Biochemist: The target is a sulfurtransferase from Brachyspira, with this sequence: MLKSLNVQEAADLIKSGNDIKLLDVRSKMEVNMTGAIEGSILIDLNDPKAENLVNGLDKSEKYLLYCATGARSEALANYMDRNGFNEIYYLIYAGHSQLAMALAK

The starting binder is a nanobody: EVQLVESGGGVVQPGGSLRLSCAASGFTGRIYIGYWYRQAAGIERELIASIIGGSLISYVDSVKGRFTISRDNSENTMYLQMNSLRAEDTGLYYCTAVVIDDDGDPGSEKRYWGQGTLVTVSS

This is the structural model for those sequences.
């Protein structure tokens, strides 16, 4: 299952306590500048090891992907859906800053 | 101004091959995410291939094993190698890309579309 979420839907999913795994799909530099949402797994798509990191994830888990604007999250989510991942959500048209703000309320 | 220009379309017989190119110009960064879409007459535009970073590649099932997406070493041109072409592959092929400029600014990600290149597979 592959589904896009807006900021509030993503925040609600995280707050639900439903064992969601967070993927921060930003570059290492971006994460160094801002930090990641607590508990996020960091996937820098330009890292040569990115494919191995993604394919090493437990494909039966539930994932929520976010990046800076949604473009990278959409791309990786589609890749994961075609590679046997069971349940994938991604934040679209928004990113880390909007999601972090929604979570802080 | 960034532009994406597709080329390499044409008329080919079933079983033939074509190589499409998508050249990005007018920018000093790189293609970060590349996509190929196709649109047959009367049908919505369909995503058929993607390349993310250097190694994450995916295809729609109808083209797996026949089409190959790639980028050149400079990351400003991407390709779609189309082998074993079938009549149902006829359509207008578009590239789209998300580019990032060289300074790495997170807000610099921009998505661009090309004008399309026509592929006709007919006997």
């Amino acid at each position: 299952m592959l589904k896009s979420l807006n900021v509030q839907e993503a925040a609600d999913l995280i707050k639900s306590g439903n064992d969601i795994k967070l993927l921060d799909v930003r570059s290492k530099m971006e994460v160094n500048m801002t930090g990641a949402i607590e508990g996020s797994i960091l996937i820098d798509l330009n890292d040569p090891k990115a494919e191995n990191l993604v394919n090493g994830l437990d494909k039966s888990e539930k994932y929520l992907l976010y990046c800076a604007t949604g473009a990278r999250s959409e791309a990786l989510a589609n890749y994961m859906d075609r590679n046997g991942f069971n349940e994938i959500y991604y934040l679209i048209y928004a990113g880390h800053s909007q999601l972090a703000m929604a979570l802080a309320k | 101004e960034v532009q994406l220009v597709e080329s390499g379309g044409g008329v080919v017989q079933p079983g033939g091959s074509l190589r499409l190119s998508c050249a990005a110009s007018g920018f000093t960064g790189r293609i970060y995410i590349g996509y190929w879409y196709r649109q047959a007459a009367g049908i919505e535009r369909e995503l058929i291939a993607s390349i993310i970073g250097g190694s994450l590649i995916s295809y729609v099932d109808s083209v797996k094993g026949r089409f190959t997406i790639s980028r050149d070493n400079s990351e400003n041109t991407m390709y779609l190698q189309m082998n074993s072409l079938r009549a149902e592959d006829t359509g207008l092929y578009y590239c789209t890309a998300v580019v990032i400029d060289d300074d790495g600014d997170p807000g610099s990600e921009k998505r661009y579309w090309g004008q399309g290149t026509l592929v006709t597979v007919s006997s």

Where do they meet?

Structural biologist: The binder's CDR2 lies against target Leu45, Glu51, Ala75, Tyr79 and Arg82. CDR1 and CDR3 converge on target Arg72, in a helix next to the loop carrying Thr69. Numbering is sequential along each chain. All structures and binding outcomes here are computed predictions, not measurements.

Biochemist: Call the running best design the template. What does p.Leu56Met do to it?

Structural biologist: Binder Leu56, in CDR2, rests on target Glu51 and Tyr79. The mutant ranks about the same, so the template stays. Methionine also reaches target Ala50 and Val54, without evident benefit.

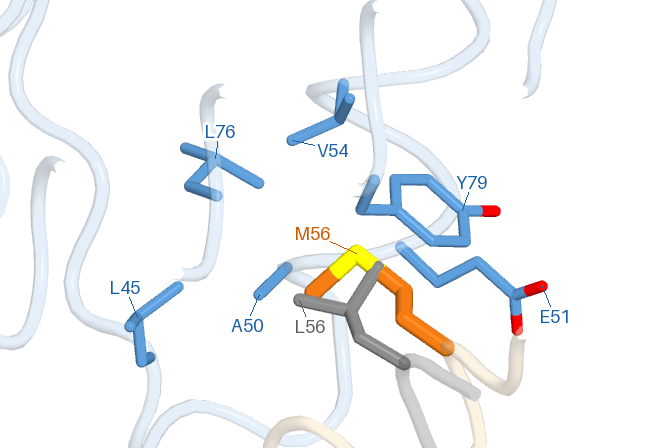
The p.Leu56Met replacement, with the old side chain gray, the new one orange, and target residues including Glu51 and Tyr79 blue. Dashes in these pictures mark polar contacts in a single prediction; some don't hold up in repeat predictions, and the text doesn't count them.

Biochemist: And p.Glu109Asp, in CDR3?

Structural biologist: Binder Glu109 hydrogen-bonds to target Thr69 and forms a salt bridge with Arg72. The score is essentially unchanged, and glutamate stays. Aspartate keeps both interactions and fits against target Ala68 and Ala71, suggesting that a shorter acid can serve here.

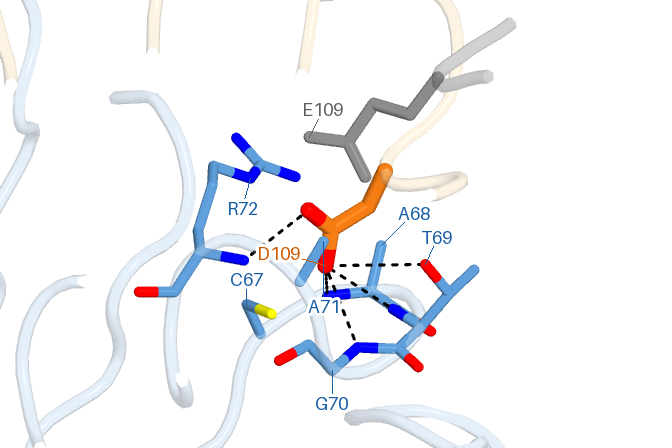
The p.Glu109Asp replacement beside target Thr69 and Arg72.

Biochemist: What about p.Tyr32Asp + p.Leu56Met + p.Ser58Thr?

Structural biologist: Tyr32 in CDR1 lies against target Asn46 and Arg72. In CDR2, Leu56 touches target Glu51 and Tyr79, while Ser58 touches that tyrosine and hydrogen-bonds to target Arg82. This mutant ranks higher and becomes the template.

Asp32 forms a salt bridge with target Arg72, Met56 spreads across target Ala50, Glu51, Leu76 and Tyr79, and Thr58 leans on target Arg82. The new charge pair is a plausible cause, especially as Met56 alone made no difference, but the contributions cannot be separated.

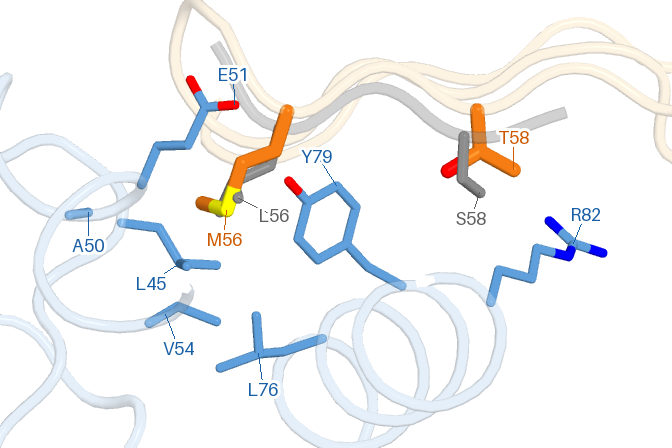
The p.Leu56Met + p.Ser58Thr replacements with target Glu51, Leu76, Tyr79 and Arg82.

Biochemist: How does p.Ile52Val + p.Thr58Trp fare?

Structural biologist: Ile52, in CDR2, sits against target Leu45, Ala75 and Tyr79, and Thr58 against target Arg82. The pair is predicted to improve binding and is carried forward. Val52 keeps target Leu45 and Ala75 but trades Tyr79 for Leu76, while Trp58 stays on target Arg82. Valine may fit this hydrophobic patch better, or the indole may offer arginine a broader surface.

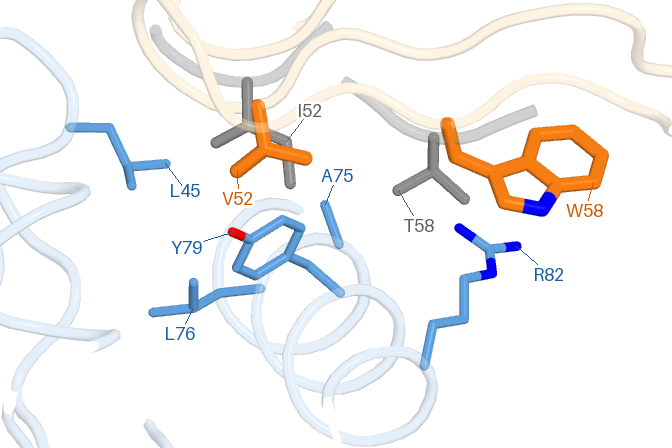
The p.Ile52Val + p.Thr58Trp replacements among target Leu45, Ala75, Leu76 and Arg82.

Biochemist: What happens with p.Asp103Phe?

Structural biologist: Asp103, in CDR3, only grazes target Met29. The mutant ranks level with the template and is set aside. Phenylalanine merely brushes target Met29 and Met33, probably too lightly to bury much of its ring.

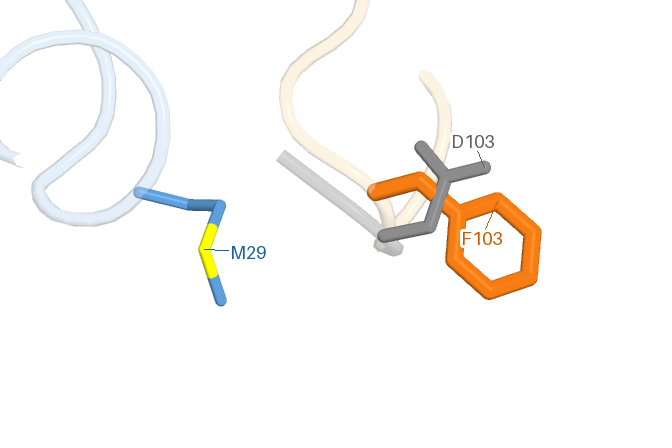
The p.Asp103Phe replacement near target Met29.

Biochemist: And p.Gly53Trp + p.Asp103Val?

Structural biologist: Gly53, in CDR2, is just within reach of target Leu45, as Asp103 is of target Met29. This mutant is far inferior by the score and is dropped. No reliable bound arrangement emerges, so there are no contacts to interpret. Since position 103 tolerated phenylalanine, I suspect that tryptophan lacks room at 53.

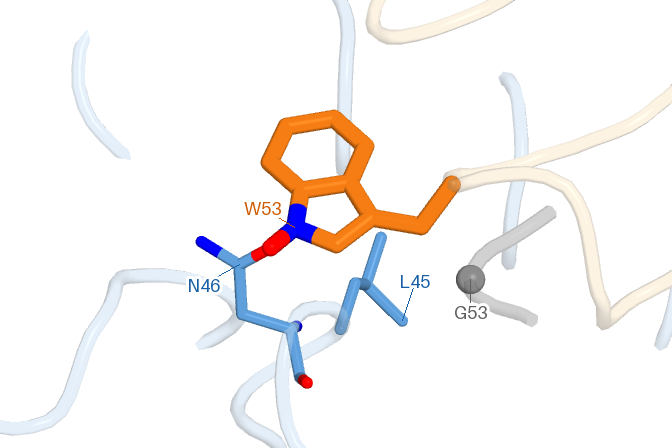
The p.Gly53Trp replacement with target Leu45 and Asn46.

Biochemist: What does p.Gly53Ser + p.Glu109Gln give?

Structural biologist: Gly53 skims target Leu45. Glu109 now hydrogen-bonds to the target's Thr69 side chain and the backbone of Thr69 and Arg72, alongside its salt bridge. The mutant ranks far lower, so the template holds.

Ser53 hydrogen-bonds to the backbone of target Leu45. Gln109 hydrogen-bonds to target Arg72 but loses Thr69, and neither binder position 32 nor 109 retains its salt bridge. A new bridge from binder Arg111 to target Glu74 does not make up the difference. Losing the charge at 109 is a likely cause, though serine may contribute.

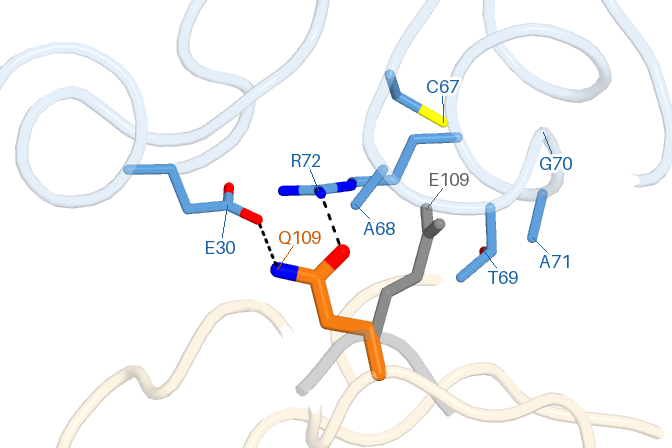
The p.Glu109Gln replacement near target Thr69, Ala71 and Arg72.

Biochemist: Take p.Gly53Ile + p.Met56Val + p.Trp58Thr, all in CDR2.

Structural biologist: Gly53 borders target Leu45, Met56 covers target Ala50, Glu51, Val54, Leu76 and Tyr79, and Trp58 meets target Arg82. The combination is predicted to impair binding severely and is discarded. The binder cannot be placed with confidence. Crowding at 53 or lost reach at 56 could be responsible.

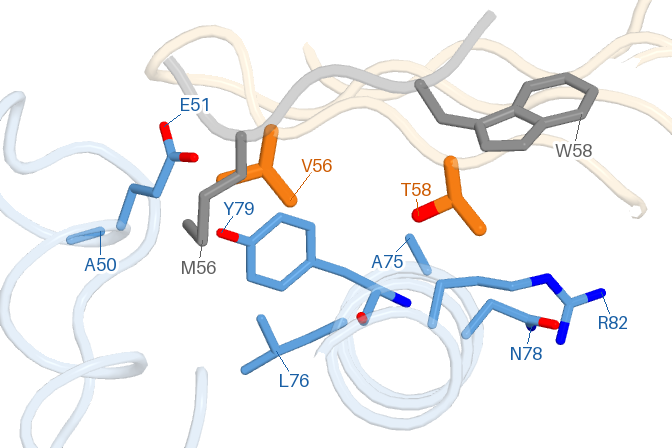
The p.Met56Val + p.Trp58Thr replacements with target Glu51, Tyr79 and Arg82.

Biochemist: What about the neighbor, p.Gly54Asn?

Structural biologist: Binder Gly54 has only a glancing contact with target Leu45. The ranking hardly moves, and glycine stays. Asparagine skirts the target from Leu45 to Pro48, so there seems to be room but no firm interaction.

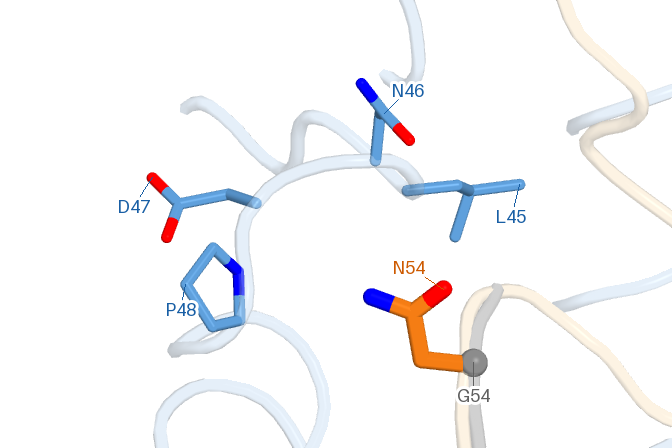
The p.Gly54Asn replacement alongside target Leu45, Asn46, Asp47 and Pro48.

Biochemist: And p.Glu109Phe?

Structural biologist: The binder's glutamate links target Thr69 and Arg72 and lies against Ala71. The mutant ranks far below the template and is rejected. Phenylalanine touches only target Arg72, and binder Asp32 loses its salt bridge too. A nonpolar ring apparently cannot stand in for the carboxylate's charge and hydrogen bonds.

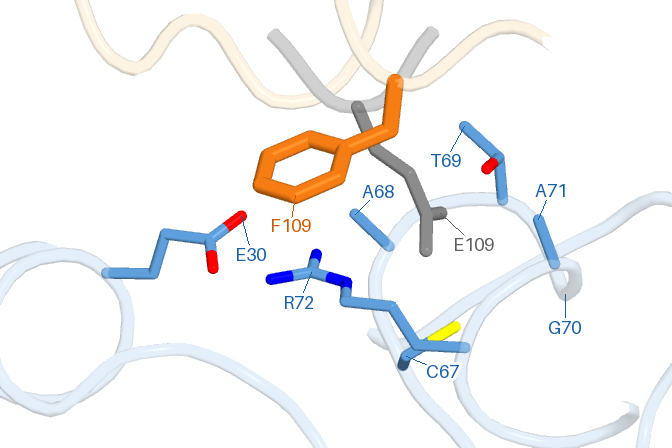
The p.Glu109Phe replacement beside target Thr69, Ala71 and Arg72.

Biochemist: How about p.Ile31Ser + p.Ser50Gly + p.Ile100Leu?

Structural biologist: Ile31 in CDR1 has no persistent target contact, Ser50 in CDR2 grazes target Arg82, and Ile100 in CDR3 rests on target Arg72. The mutant is inferior by the score and is not kept. Leu100 still meets that arginine, while Ser31 and Gly50 make no lasting contact. Binder Trp58 gains target Asn78 and Tyr79, but Asp32 loses its salt bridge and Val52 loses target Leu76. The loops may shift, though no single replacement can be blamed.

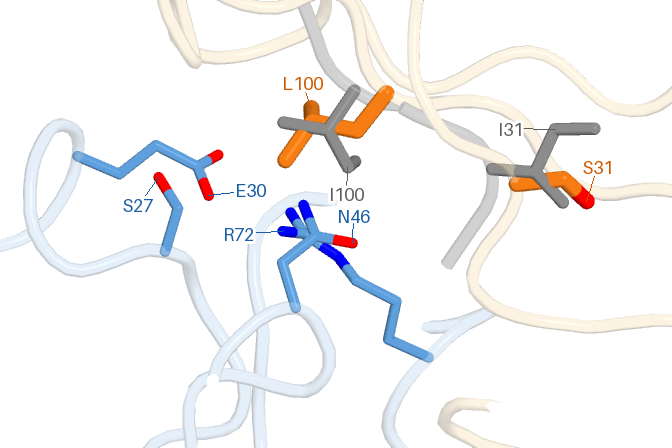
The p.Ile100Leu + p.Ile31Ser replacements with target Ser27, Glu30, Asn46 and Arg72.

Biochemist: What does p.Ile33Val do?

Structural biologist: Ile33, in CDR1, touches target Leu45, Arg72 and Ala75. Valine is superior by the score and enters the template. It keeps target Arg72 and Ala75 while giving up Leu45. The contacts do not explain the gain, although a smaller side chain might ease a tight fit.

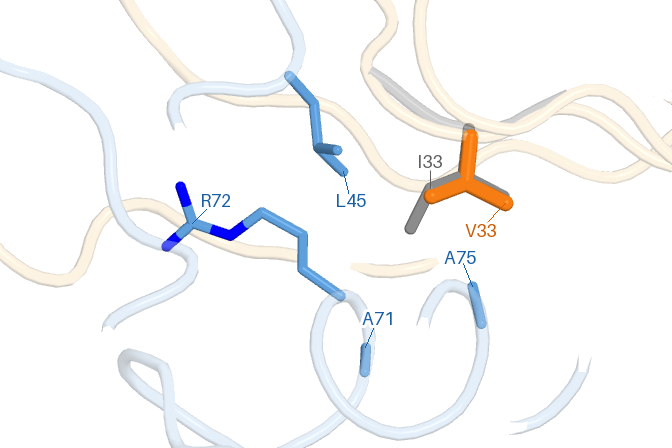
The p.Ile33Val replacement among target Leu45, Arg72 and Ala75.

Biochemist: And next door, p.Gly34Thr?

Structural biologist: Binder Gly34 has no stable contact with the target. The mutant ranks lower, so glycine remains. Threonine makes none either, but binder Glu109 loses target Ala71 while contacts appear elsewhere, including binder Arg30 with target Ser27. The effect is presumably indirect, perhaps through loop shape.

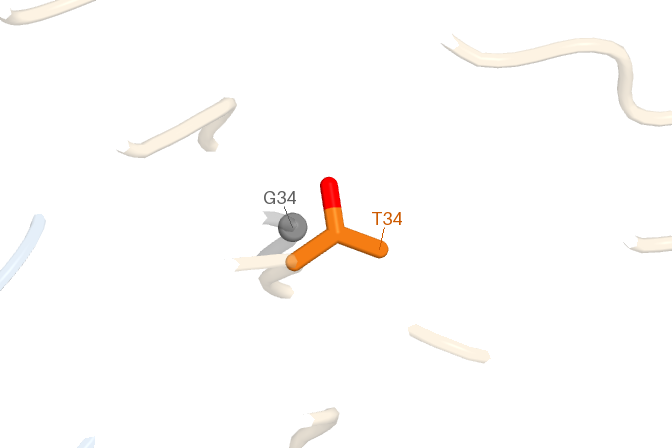
The p.Gly34Thr replacement, with no target residue close enough to draw.

Biochemist: What of p.Val33Ile + p.Gly53Trp + p.Glu109Leu?

Structural biologist: Val33 touches target Arg72 and Ala75, Gly53 brushes target Leu45, and Glu109 bonds to target Thr69 and Arg72. Predicted binding is greatly impaired, and the template stands. There is no trustworthy complex to inspect. The mutant reverses a favorable replacement, adds bulk at 53 and removes the acid, any of which could contribute.

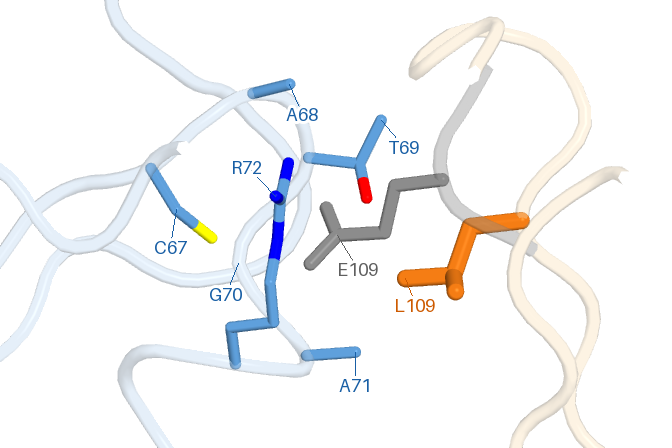
The p.Glu109Leu replacement near target Thr69, Gly70 and Arg72.

Biochemist: How does p.Trp58Thr + p.Ile100Val + p.Asp102Tyr compare?

Structural biologist: Trp58 lies on target Arg82 and Ile100 on target Arg72, while Asp102 in CDR3 has no regular partner. The result is about even, so none is adopted. Thr58 and Val100 meet the same arginines, and Tyr102 stays unengaged. Tryptophan thus seems dispensable at 58, unless opposing effects cancel.

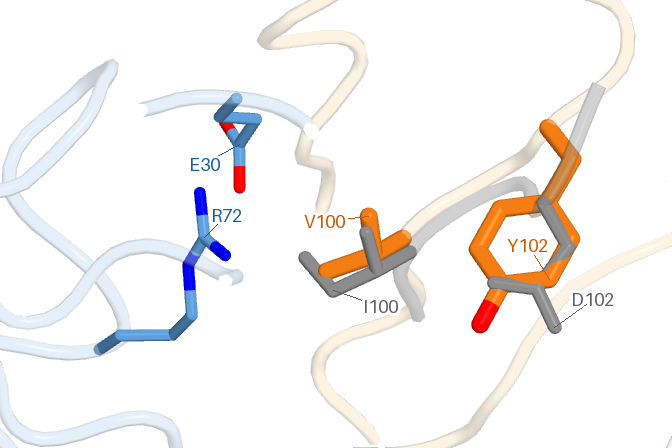
The p.Ile100Val + p.Asp102Tyr replacements with target Glu30 and Arg72.

Biochemist: And p.Asp102Tyr + p.Gly107Tyr + p.Lys110Gly?

Structural biologist: Within CDR3, Asp102 and Lys110 lack consistent target contacts, and Gly107 just reaches target Glu30 and Ala68. The mutant ranks higher and becomes the template. Tyr107 settles against target Met29 and Glu30, and Glu109 adds a hydrogen bond to the backbone of target Gly70. Tyr102 and Gly110 remain unengaged. The ring at 107 plausibly adds buried surface, but the other replacements could help by reshaping the loop.

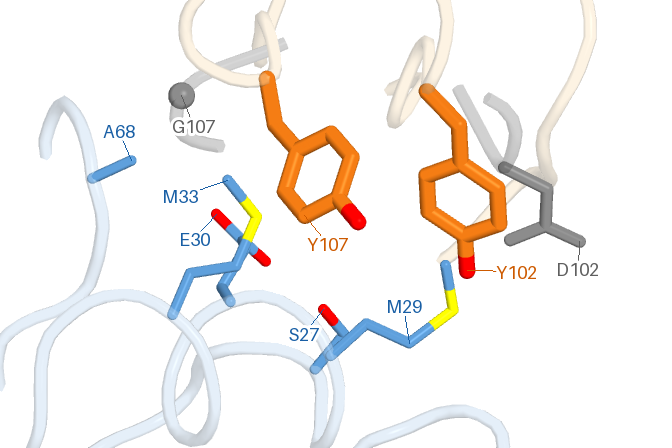
The p.Gly107Tyr + p.Asp102Tyr replacements with target Met29, Glu30 and Ala68.

Biochemist: What happens with p.Glu109Tyr?

Structural biologist: Binder Glu109 hydrogen-bonds along target Thr69, Gly70 and Arg72 and pairs with the arginine's charge. The mutant is far inferior by the score, so glutamate stays. Tyrosine rests on target Thr69 and Ala71 without those bonds, and binder Tyr107 loses target Met29. Its hydroxyl appears to be a poor substitute for a carboxylate.

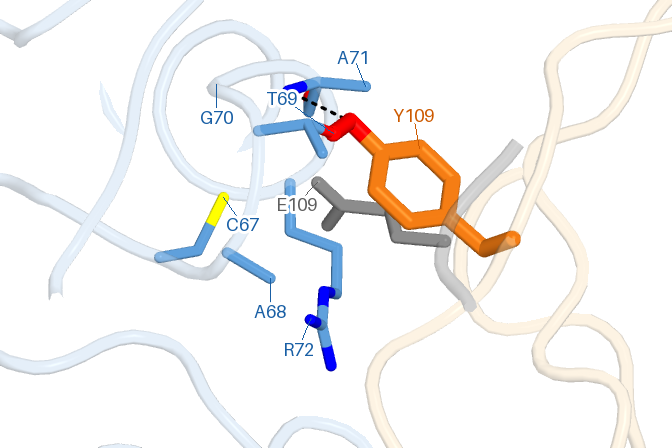
The p.Glu109Tyr replacement beside target Thr69, Gly70, Ala71 and Arg72.

Biochemist: Which design comes out best overall?

Structural biologist: The current template, which ranks far higher than the start: EVQLVESGGGVVQPGGSLRLSCAASGFTGRIDVGYWYRQAAGIERELIASIVGGSMIWYVDSVKGRFTISRDNSENTMYLQMNSLRAEDTGLYYCTAVVIDYDGDPYSEGRYWGQGTLVTVSS

It carries p.Tyr32Asp + p.Ile33Val + p.Ile52Val + p.Leu56Met + p.Ser58Trp + p.Asp102Tyr + p.Gly107Tyr + p.Lys110Gly. Its confidently predicted interface also includes a salt bridge from binder Arg30 to target Asp44, and hydrogen bonds from binder Ser55 to target Glu51 and from framework Asn73 to target Asn46.

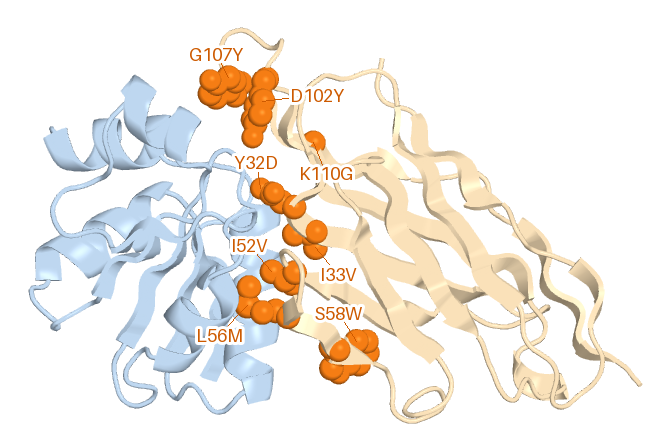
The whole final complex, with the target pale blue, the binder pale orange, and side chains that differ from the start as orange spheres.

Biochemist: So what does this target want from a binder?

Structural biologist: The predictions favor acids around target Arg72. The clearest case is binder position 109, where glutamate or aspartate also hydrogen-bonds to the target's Thr69 loop, and binder Asp32 offers another salt bridge. They favor compact valines at 33 and 52 against target Ala75. The best design also has flexible Met56 by target Leu76 and Tyr79, and aromatic Tyr107 by target Met29 and Glu30, though these, like Asp32 and Val52, gained only in combinations. Position 58 appears to accept threonine or tryptophan against target Arg82.

The predictions argue against neutral residues at 109 and threonine at 34. They also favor keeping Gly53, since every mutant that replaces it ranks far lower, although always alongside other replacements.